# Mutating a minibinder against a GNAT family acetyltransferase from Seinonella peptonophila

Target sequence: MRLRSVQEHPEAFIPTIEELDDQKYMEMTVRIKPTDLSWFLGAFENGELVGAMSWKREEPAKLQHKSHIYGVYVVPEARRKGIGRALLEHLISRVKKVAGVEQILLTVANSNPAKSLYLQCGFISYGYEKKSLKIGEAYVDGVLMVLFLKD

Starting binder sequence: GKEFTVKANTKSGNEATGTTKEGETIKFTIEEEEDNEKDEVELEVEVDKDGNVKPLKFRSKKDKPVEFLIAAPNKDGIKYFRFILIPIKKQ

Predicted structure:
């Protein structure tokens, strides 16, 4: 269950109080900040947010070869303009530059047409999770997908 | 929520500041500015009750992504937010 329910709480053991009073201190702080492990990507058209995608690296040392995409959304009126692909391609390009990250994982609703986009970008399905999400009294099944970044 | 607009391109390592409607100061760092003698970026964010920052509007004169590191104070110290904001050209 570890792949889906990351039980690692938020960056609780990373310092939460940081000062911006000199450059030397800021440089040290940046090296340990939680934001070095997670990103928000936003696509803006004519000043407006039209798509978003978030990325998070696994925090435990033994899992830091793994990362996840989550929070993917493209507004309906922008879905046929390639914004989801642009976000995904840009995210993959940046993650490839992060030393030690070897995989990007995601879960996508079984009925979500974005599955074809992920397949076209090299993701493969490795599992099916019944009742992956509970929304009110209804459930949504999920497809577990992975992109291996080497070769 | 709280909103502000910032024009970013300072001499001190691409730092800029904005002010919420409640008068709180939020600092921005633009990490990929190389040569921007007049590079202006418009960023509007929403800050929720817990001090989380969400970008709402973004404009840039450049055709490439702009990365923001935002330092926002909250009750537990300073929270940092990393945003990679991508201007999409019109058709």
């Amino acid at each position: 269950m570890r792949l889906r329910s990351v039980q690692e709480h938020p960056e609780a053991f990373i310092p939460t109080i940081e000062e911006l009073d000199d450059q030397k201190y800021m440089e040290m702080t940046v090296r340990i900040k939680p934001t070095d492990l997670s990103w928000f990507l936003g696509a803006f058209e004519n000043g407006e947010l039209v798509g978003a995608m978030s990325w998070k690296r696994e925090e435990p040392a033994k899992l830091q070869h793994k990362s996840h995409i989550y929070g993917v959304y493209v507004v309906p009126e922008a879905r046929r303009k390639g914004i989801g692909r642009a976000l995904l391609e840009h995210l993959i390009s940046r993650v490839k530059k992060v030393a030690g990250v070897e995989q990007i994982l995601l879960t996508v609703a079984n009925s979500n047409p974005a599955k074809s986009l992920y397949l076209q970008c090299g993701f493969i399905s490795y599992g099916y999770e019944k009742k992956s999400l509970k929304i009110g009294e209804a459930y949504v099944d999920g497809v577990l997908m992975v992109l291996f970044l080497k070769d | 929520g709280k909103e502000f607009t910032v024009k970013a391109n300072t001499k001190s390592g691409n730092e800029a500041t904005g002010t919420t409607k409640e008068g709180e100061t939020i600092k921005f760092t633009i990490e990929e500015e190389e040569d921007n003698e007049k590079d202006e970026v418009e960023l509007e964010v929403e800050v929720d009750k817990d001090g989380n920052v969400k970008p709402l509007k973004f404009r840039s004169k450049k055709d490439k992504p702009v990365e923001f590191l935002i330092a926002a104070p909250n009750k537990d110290g300073i929270k940092y937010f990393r945003f990679i904001l991508i201007p999409i050209k019109k058709q």

All structures and binding effects here were computed rather than measured, and they may be mistaken.

## 1. A71F

For this binder, A71F was predicted to be binding-neutral. Neither alanine nor phenylalanine at this strand position made steady contact with the target, so the larger ring apparently found nothing to grip. The pose shifted, bringing binder Arg82 near the similarly charged target Arg94. The starting design remained the baseline.

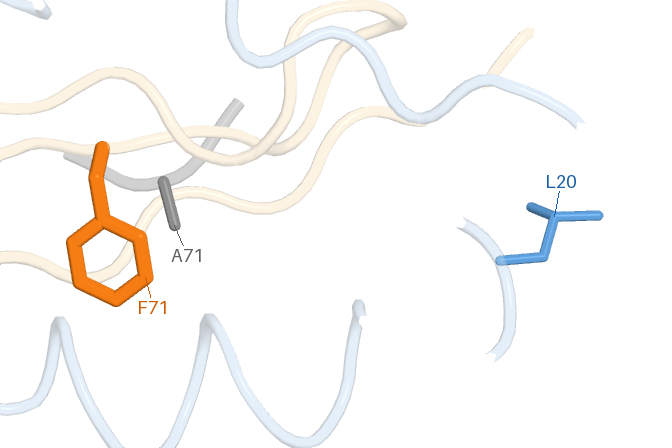
A71F near target Leu20, with the old side chain in gray, the new one in orange and the target in blue. Each close-up shows one of several predicted models, with close polar atoms joined by dashes; only those that persist from model to model count as bonds in the text.

## 2. P65D

Per the model, P65D probably impaired recognition of the target. Binder Pro65, in a loop, had rested against His90 on a target helix. Aspartate hydrogen-bonded to that histidine instead, and the pose moved. An exposed hydrogen bond competes with water and may not have repaid the loss of proline's packing and rigidity. Pro65 stayed.

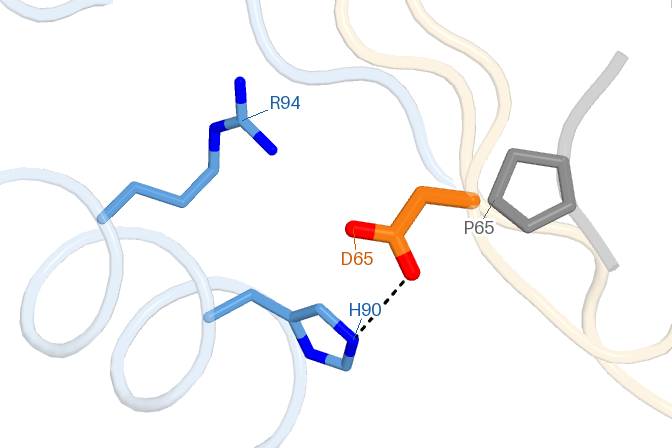
P65D with target His90 and Arg94.

## 3. P55V+R59Q

In terms of predicted binding, P55V+R59Q was a step backward from the baseline. Binder Pro55 had lain against target Phe40 and Phe44, whereas valine reached only Phe44. Farther along that binder strand, arginine and glutamine alike only grazed target Gly47. In the shifted pose, binder Ile84 lost target Trp39, and binder Arg82 approached target Arg94. Reduced aromatic packing was a plausible cause, but neither mutation was tested alone, and both were dropped.

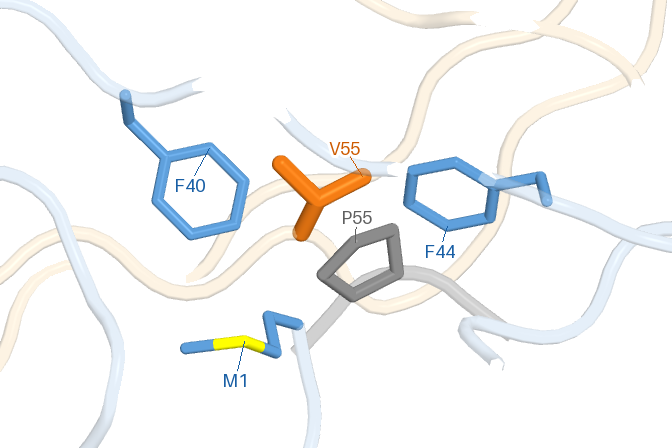
P55V with target Met1, Phe40 and Phe44.

## 4. E32Q

E32Q was predicted to hinder binding severely. Glu32, on a binder strand, had formed a salt bridge with target Arg94, and the mutant could not be placed on the target with confidence. Glutamine keeps roughly the same shape without the charge, which suggested that the charge itself mattered. Glu32 was retained.

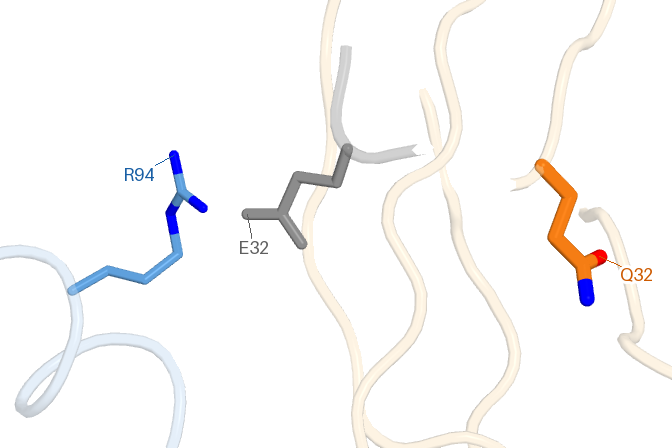
E32Q, overlaid on the baseline pose, with target Arg94.

## 5. F58L

According to the model, F58L probably left recognition intact. Binder Phe58 had packed against target Phe44 and made a backbone hydrogen bond with target Gly47. Leucine contacted both Phe40 and Phe44. As the pose adjusted, binder Ser60 took over the Gly47 bond and also touched Phe44, while binder Arg59 formed a salt bridge with target Glu48. This strand position seemed to accept either hydrophobic side chain, and the baseline was unchanged.

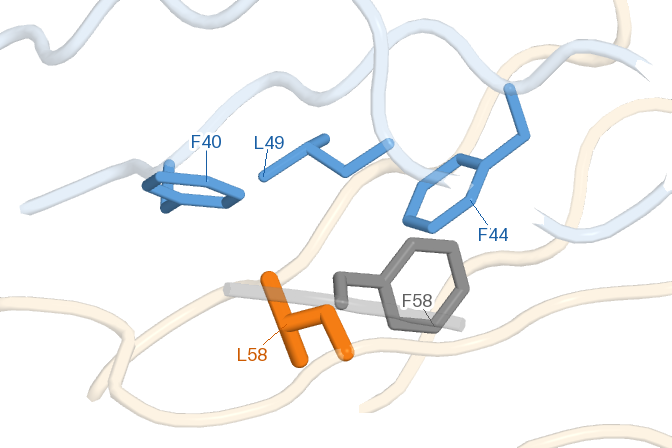
F58L with target Phe40, Phe44 and Leu49, the old binder overlaid on the new pose.

## 6. L85V

For modelled binding, L85V was a setback relative to the baseline. Binder Leu85 had reached from its strand to target Phe40 and Phe44, and no reliable pose emerged with valine. The shorter side chain, branched close to the backbone, may have been unable to span both rings. Leucine stayed.

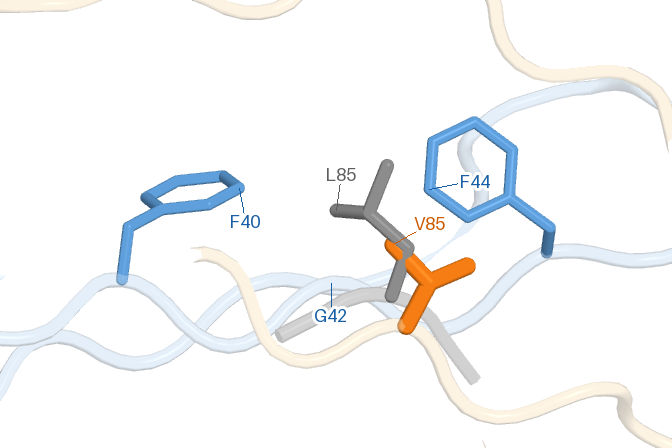
L85V with target Phe40, Gly42 and Phe44.

## 7. P87W

P87W was expected to hinder binding greatly. Binder Pro87 had only brushed target Phe44, yet the mutant's placement became uncertain. That light contact did not explain so large a loss. Tryptophan may have crowded the neighboring binder residues 86 and 88, whose backbones paired with the target. The mutation was discarded.

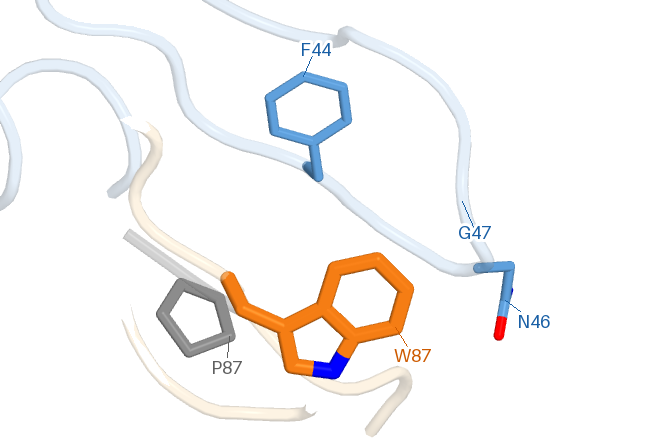
P87W with target Phe44, Asn46 and Gly47.

## 8. I86A

Per the model, I86A probably impaired recognition badly. Binder Ile86 had hydrogen-bonded through its backbone to Gly42 and Phe44 on a target strand, while packing against target His90. Alanine gave no dependable pose. Since it could in principle make the same backbone bonds, the loss pointed to isoleucine's nonpolar bulk or its preference for strands. Ile86 was kept.

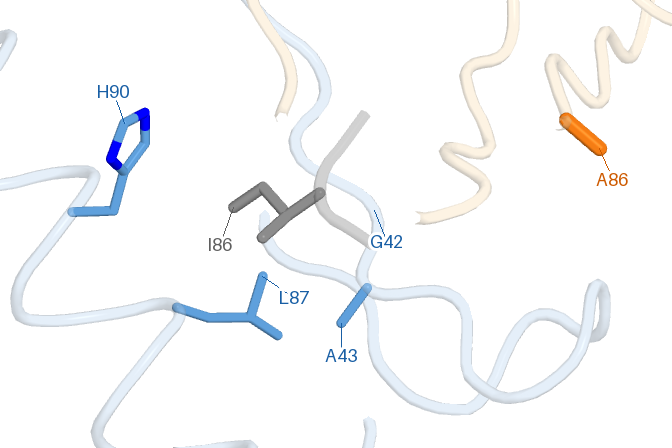
I86A, overlaid on the baseline pose, with target Gly42, Ala43, Leu87 and His90.

## 9. K57Y+Y80H

In predicted binding, K57Y+Y80H was a long step backward. Binder Lys57 had skimmed target Phe44, Gly47 and Glu48, and binder Tyr80, on another strand, had leaned on target Lys33. The mutant had no trustworthy pose. Removing a positive charge near Glu48 or shrinking the ring beside Lys33 could each have contributed. Neither mutation was carried forward.

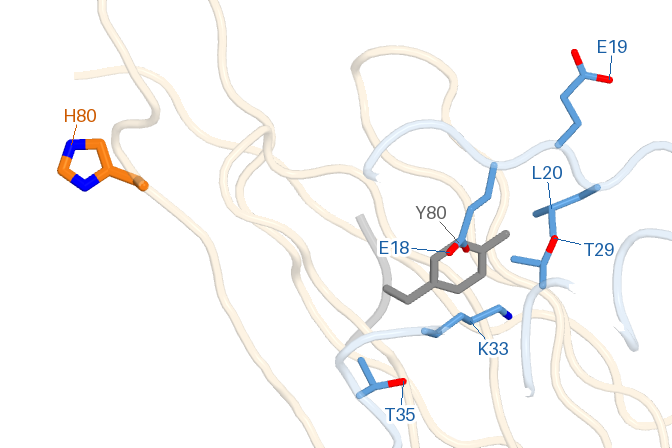
Y80H, overlaid on the baseline pose, with target residues including Glu18, Glu19, Lys33 and Thr35.

## 10. I78E

For this binder, I78E was computed to hinder binding strongly. Binder Ile78 had no steady target contact, so the interface offered no direct explanation for the mutant's lack of a confident placement. Glutamate might have unsettled the binder strand or been repelled by nearby target Glu18 and Glu19. Isoleucine remained.

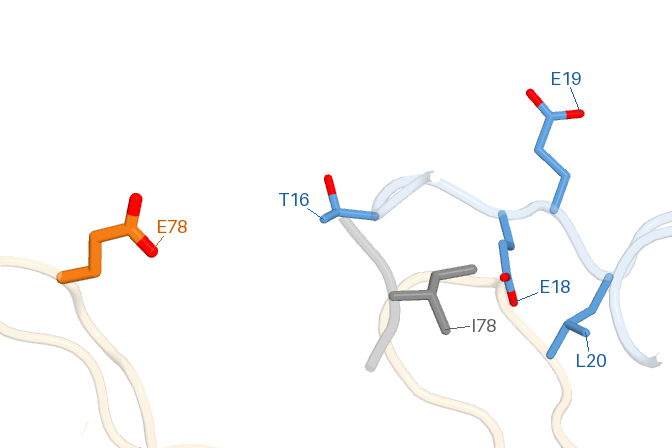
I78E, overlaid on the baseline pose, with target Thr16, Glu18, Glu19 and Leu20.

## 11. E32P+I86E

The model suggested that E32P+I86E greatly impaired recognition. Proline removed the carboxylate that had paired with target Arg94, and it also tends to disrupt strands. Glutamate replaced the binder's nonpolar contact with target His90 by a charged group. No reliable pose was found, and either change could have been responsible. Both were dropped.

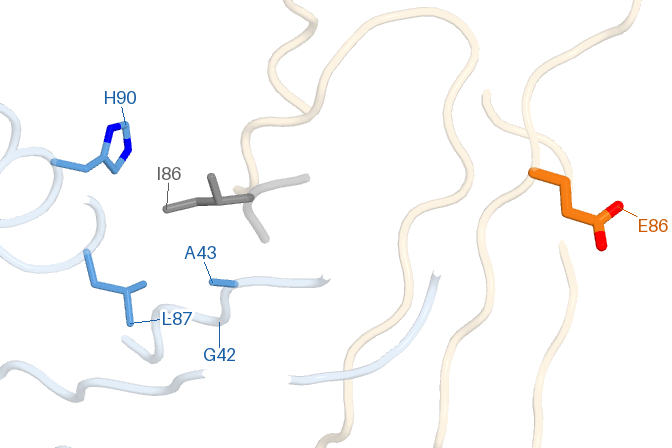
I86E from E32P+I86E, overlaid on the baseline pose, with target Gly42, Ala43, Leu87 and His90.

## 12. R59K+I86E

In terms of computed binding, R59K+I86E fell far behind the baseline, and its pose was uncertain. The first mutation preserved the charge of a binder residue that hardly met target Gly47. The second again removed the isoleucine beside target His90, making it the likelier cause, although it was not isolated. The baseline stood.

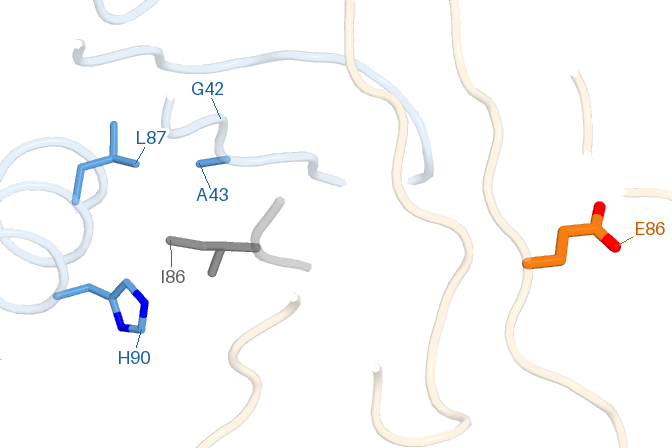
I86E from R59K+I86E, overlaid on the baseline pose, with target Gly42, Ala43, Leu87 and His90.

## 13. I86K

I86K was predicted to hinder binding sharply, again leaving no dependable pose. Alanine, lysine and both glutamate-containing mutants had now fared poorly at binder position 86. Together they suggested that the site beside target His90 favored a sizable nonpolar side chain over a small or charged one. Ile86 stayed.

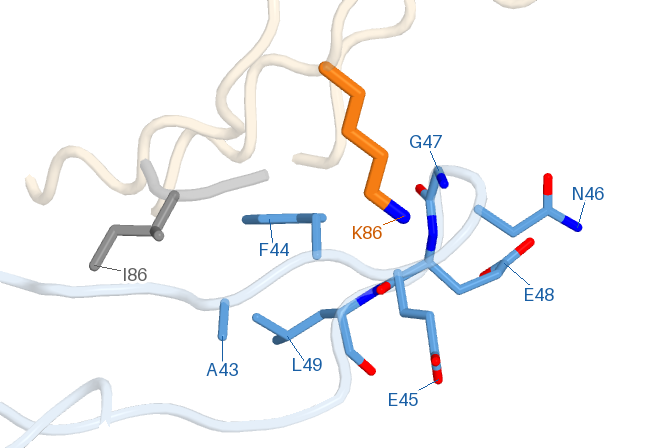
I86K, overlaid on the baseline pose, with target Ala43 through Leu49.

## 14. F81E

Per the model, F81E probably enhanced recognition of the target. Binder Phe81 had made no steady contact, whereas glutamate lay against Ser38 and Trp39 on the target strand. Its flexible side chain may have fitted this edge better than a bulky ring, and no new salt bridge appeared. The gain came despite binder Arg82 moving near target Arg94. This mutant became the baseline.

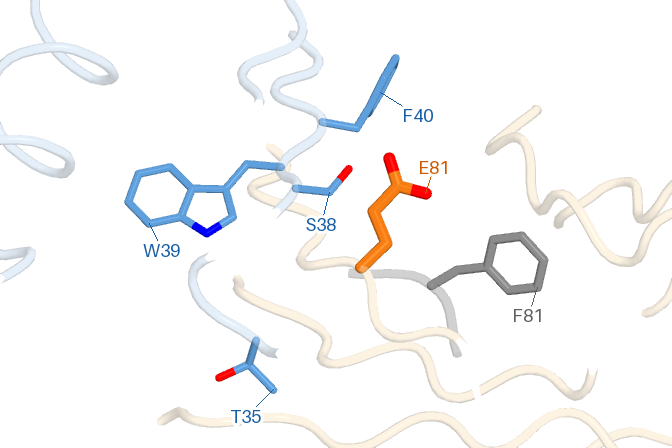
F81E with target Thr35, Ser38, Trp39 and Phe40.

## 15. L56K

In terms of predicted binding, L56K was an improvement over the F81E baseline. Leucine and lysine at this binder strand position both made only glancing contact with target Phe44, Gly47, Glu48 and Leu49. Neighboring binder Lys57, however, now packed against Glu48. The benefit may have been indirect, with added positive charge favoring approach to that acidic residue. L56K joined the baseline.

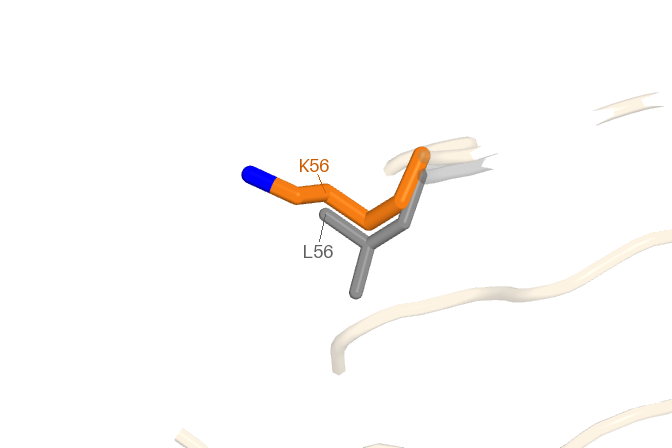
L56K, with no target residue close enough to be drawn.

## 16. L69Y

For this binder, L69Y was expected to hinder binding. Leu69, on a binder strand, had packed against Thr35 on a target helix, but tyrosine held no steady contact. The pose shifted and binder Lys57 lost its salt bridge with target Glu48, although binder Ile84 gained contact with target Arg94. The ring may have been too large for the space beside Thr35. Leu69 was retained.

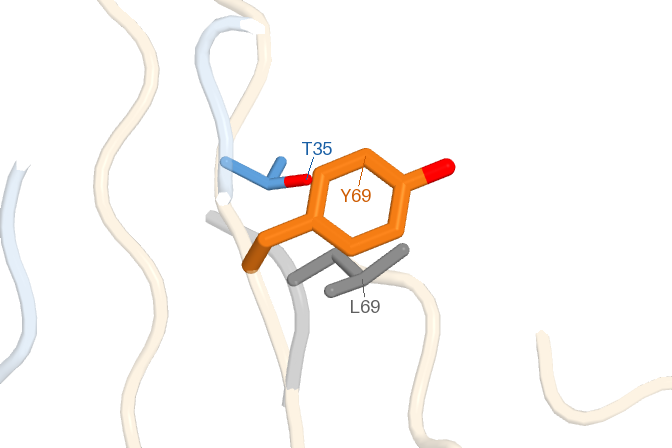
L69Y with target Thr35.

## 17. N36G+P73K

According to the model, N36G+P73K probably enhanced recognition. Neither binder position, 36 in a loop or 73 in a strand, contacted the target steadily before or after. In the new pose, binder Ile84 packed against target Arg94, and binder Lys11 came near that same positive charge. Binder Lys57 stopped packing against target Glu48, while binder Glu81 and Arg82 lost contacts with target Ser38.

These mixed changes did not explain the gain. A more flexible loop or a strand freed of proline might have helped the binder settle, but neither mutation could be credited separately. Both entered the baseline.

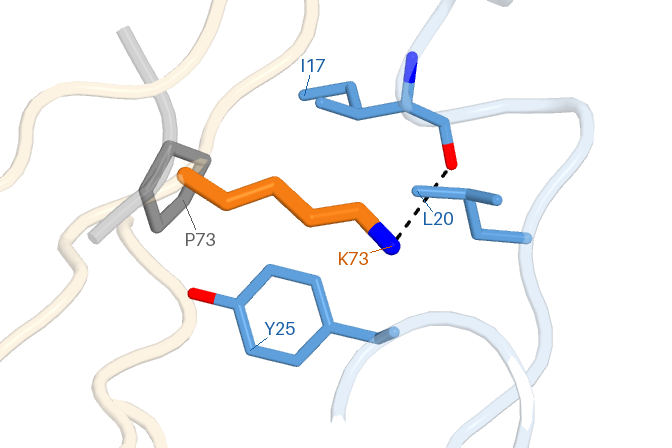
P73K with target Ile17, Leu20 and Tyr25, the old binder overlaid on the new pose.

## 18. K89P

For predicted binding, K89P was neither a gain nor a loss. Neither lysine nor proline at this binder loop position held a target contact. The pose moved and binder Lys11 left the vicinity of target Arg94, but relieving that possible repulsion brought no clear benefit. Lys89 stayed.

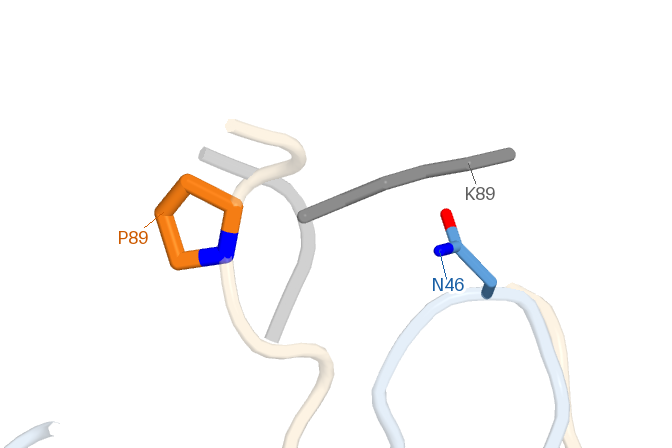
K89P with target Asn46.

## What this target wants from a binder

The best design carried N36G+L56K+P73K+F81E. It was predicted to bind far better than the starting design, with a confidently modelled interface.

Final binder sequence: GKEFTVKANTKSGNEATGTTKEGETIKFTIEEEEDGEKDEVELEVEVDKDGNVKPKKFRSKKDKPVEFLIAAKNKDGIKYERFILIPIKKQ

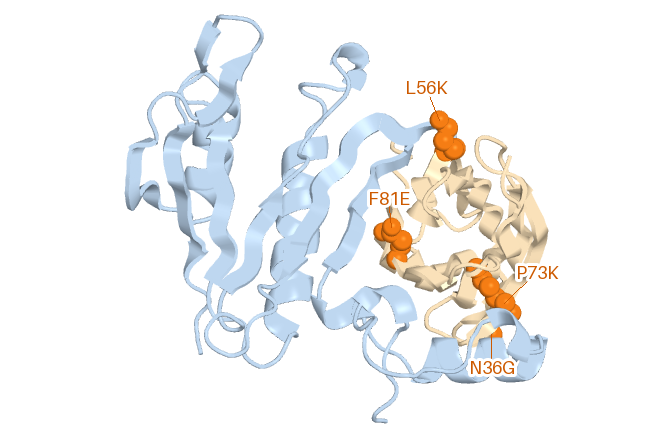
The final complex, with the target in pale blue, the binder in pale orange and the side chains that differ from the start as orange spheres.

The predictions favored a binder strand, residues 82 to 86 and extending to loop residue 88, paired through its backbone with target Phe40, Gly42 and Phe44. They also favored nonpolar cover for that pairing: binder Pro55, Phe83 and Leu85 on the target phenylalanines, joined by phenylalanine or leucine at 58, and Ile84 against target Trp39 and Leu41. Binder Ile86 and Pro65 suited target His90, and Leu69 suited target Thr35.

Around this core, the model favored complementary charges, with binder Glu67 meeting target Arg94 and binder Lys57 meeting target Glu48. Binder Glu32 appeared worth preserving, although its Arg94 salt bridge was not evident in the final pose.

The predictions argued against shortening binder residues 85 or 86, placing charge at 65, 78 or 86, and adding large rings at 69 or 87. The computed gains all came from positions that initially had little or no target contact, with the hydrophobic core of the interface left in place.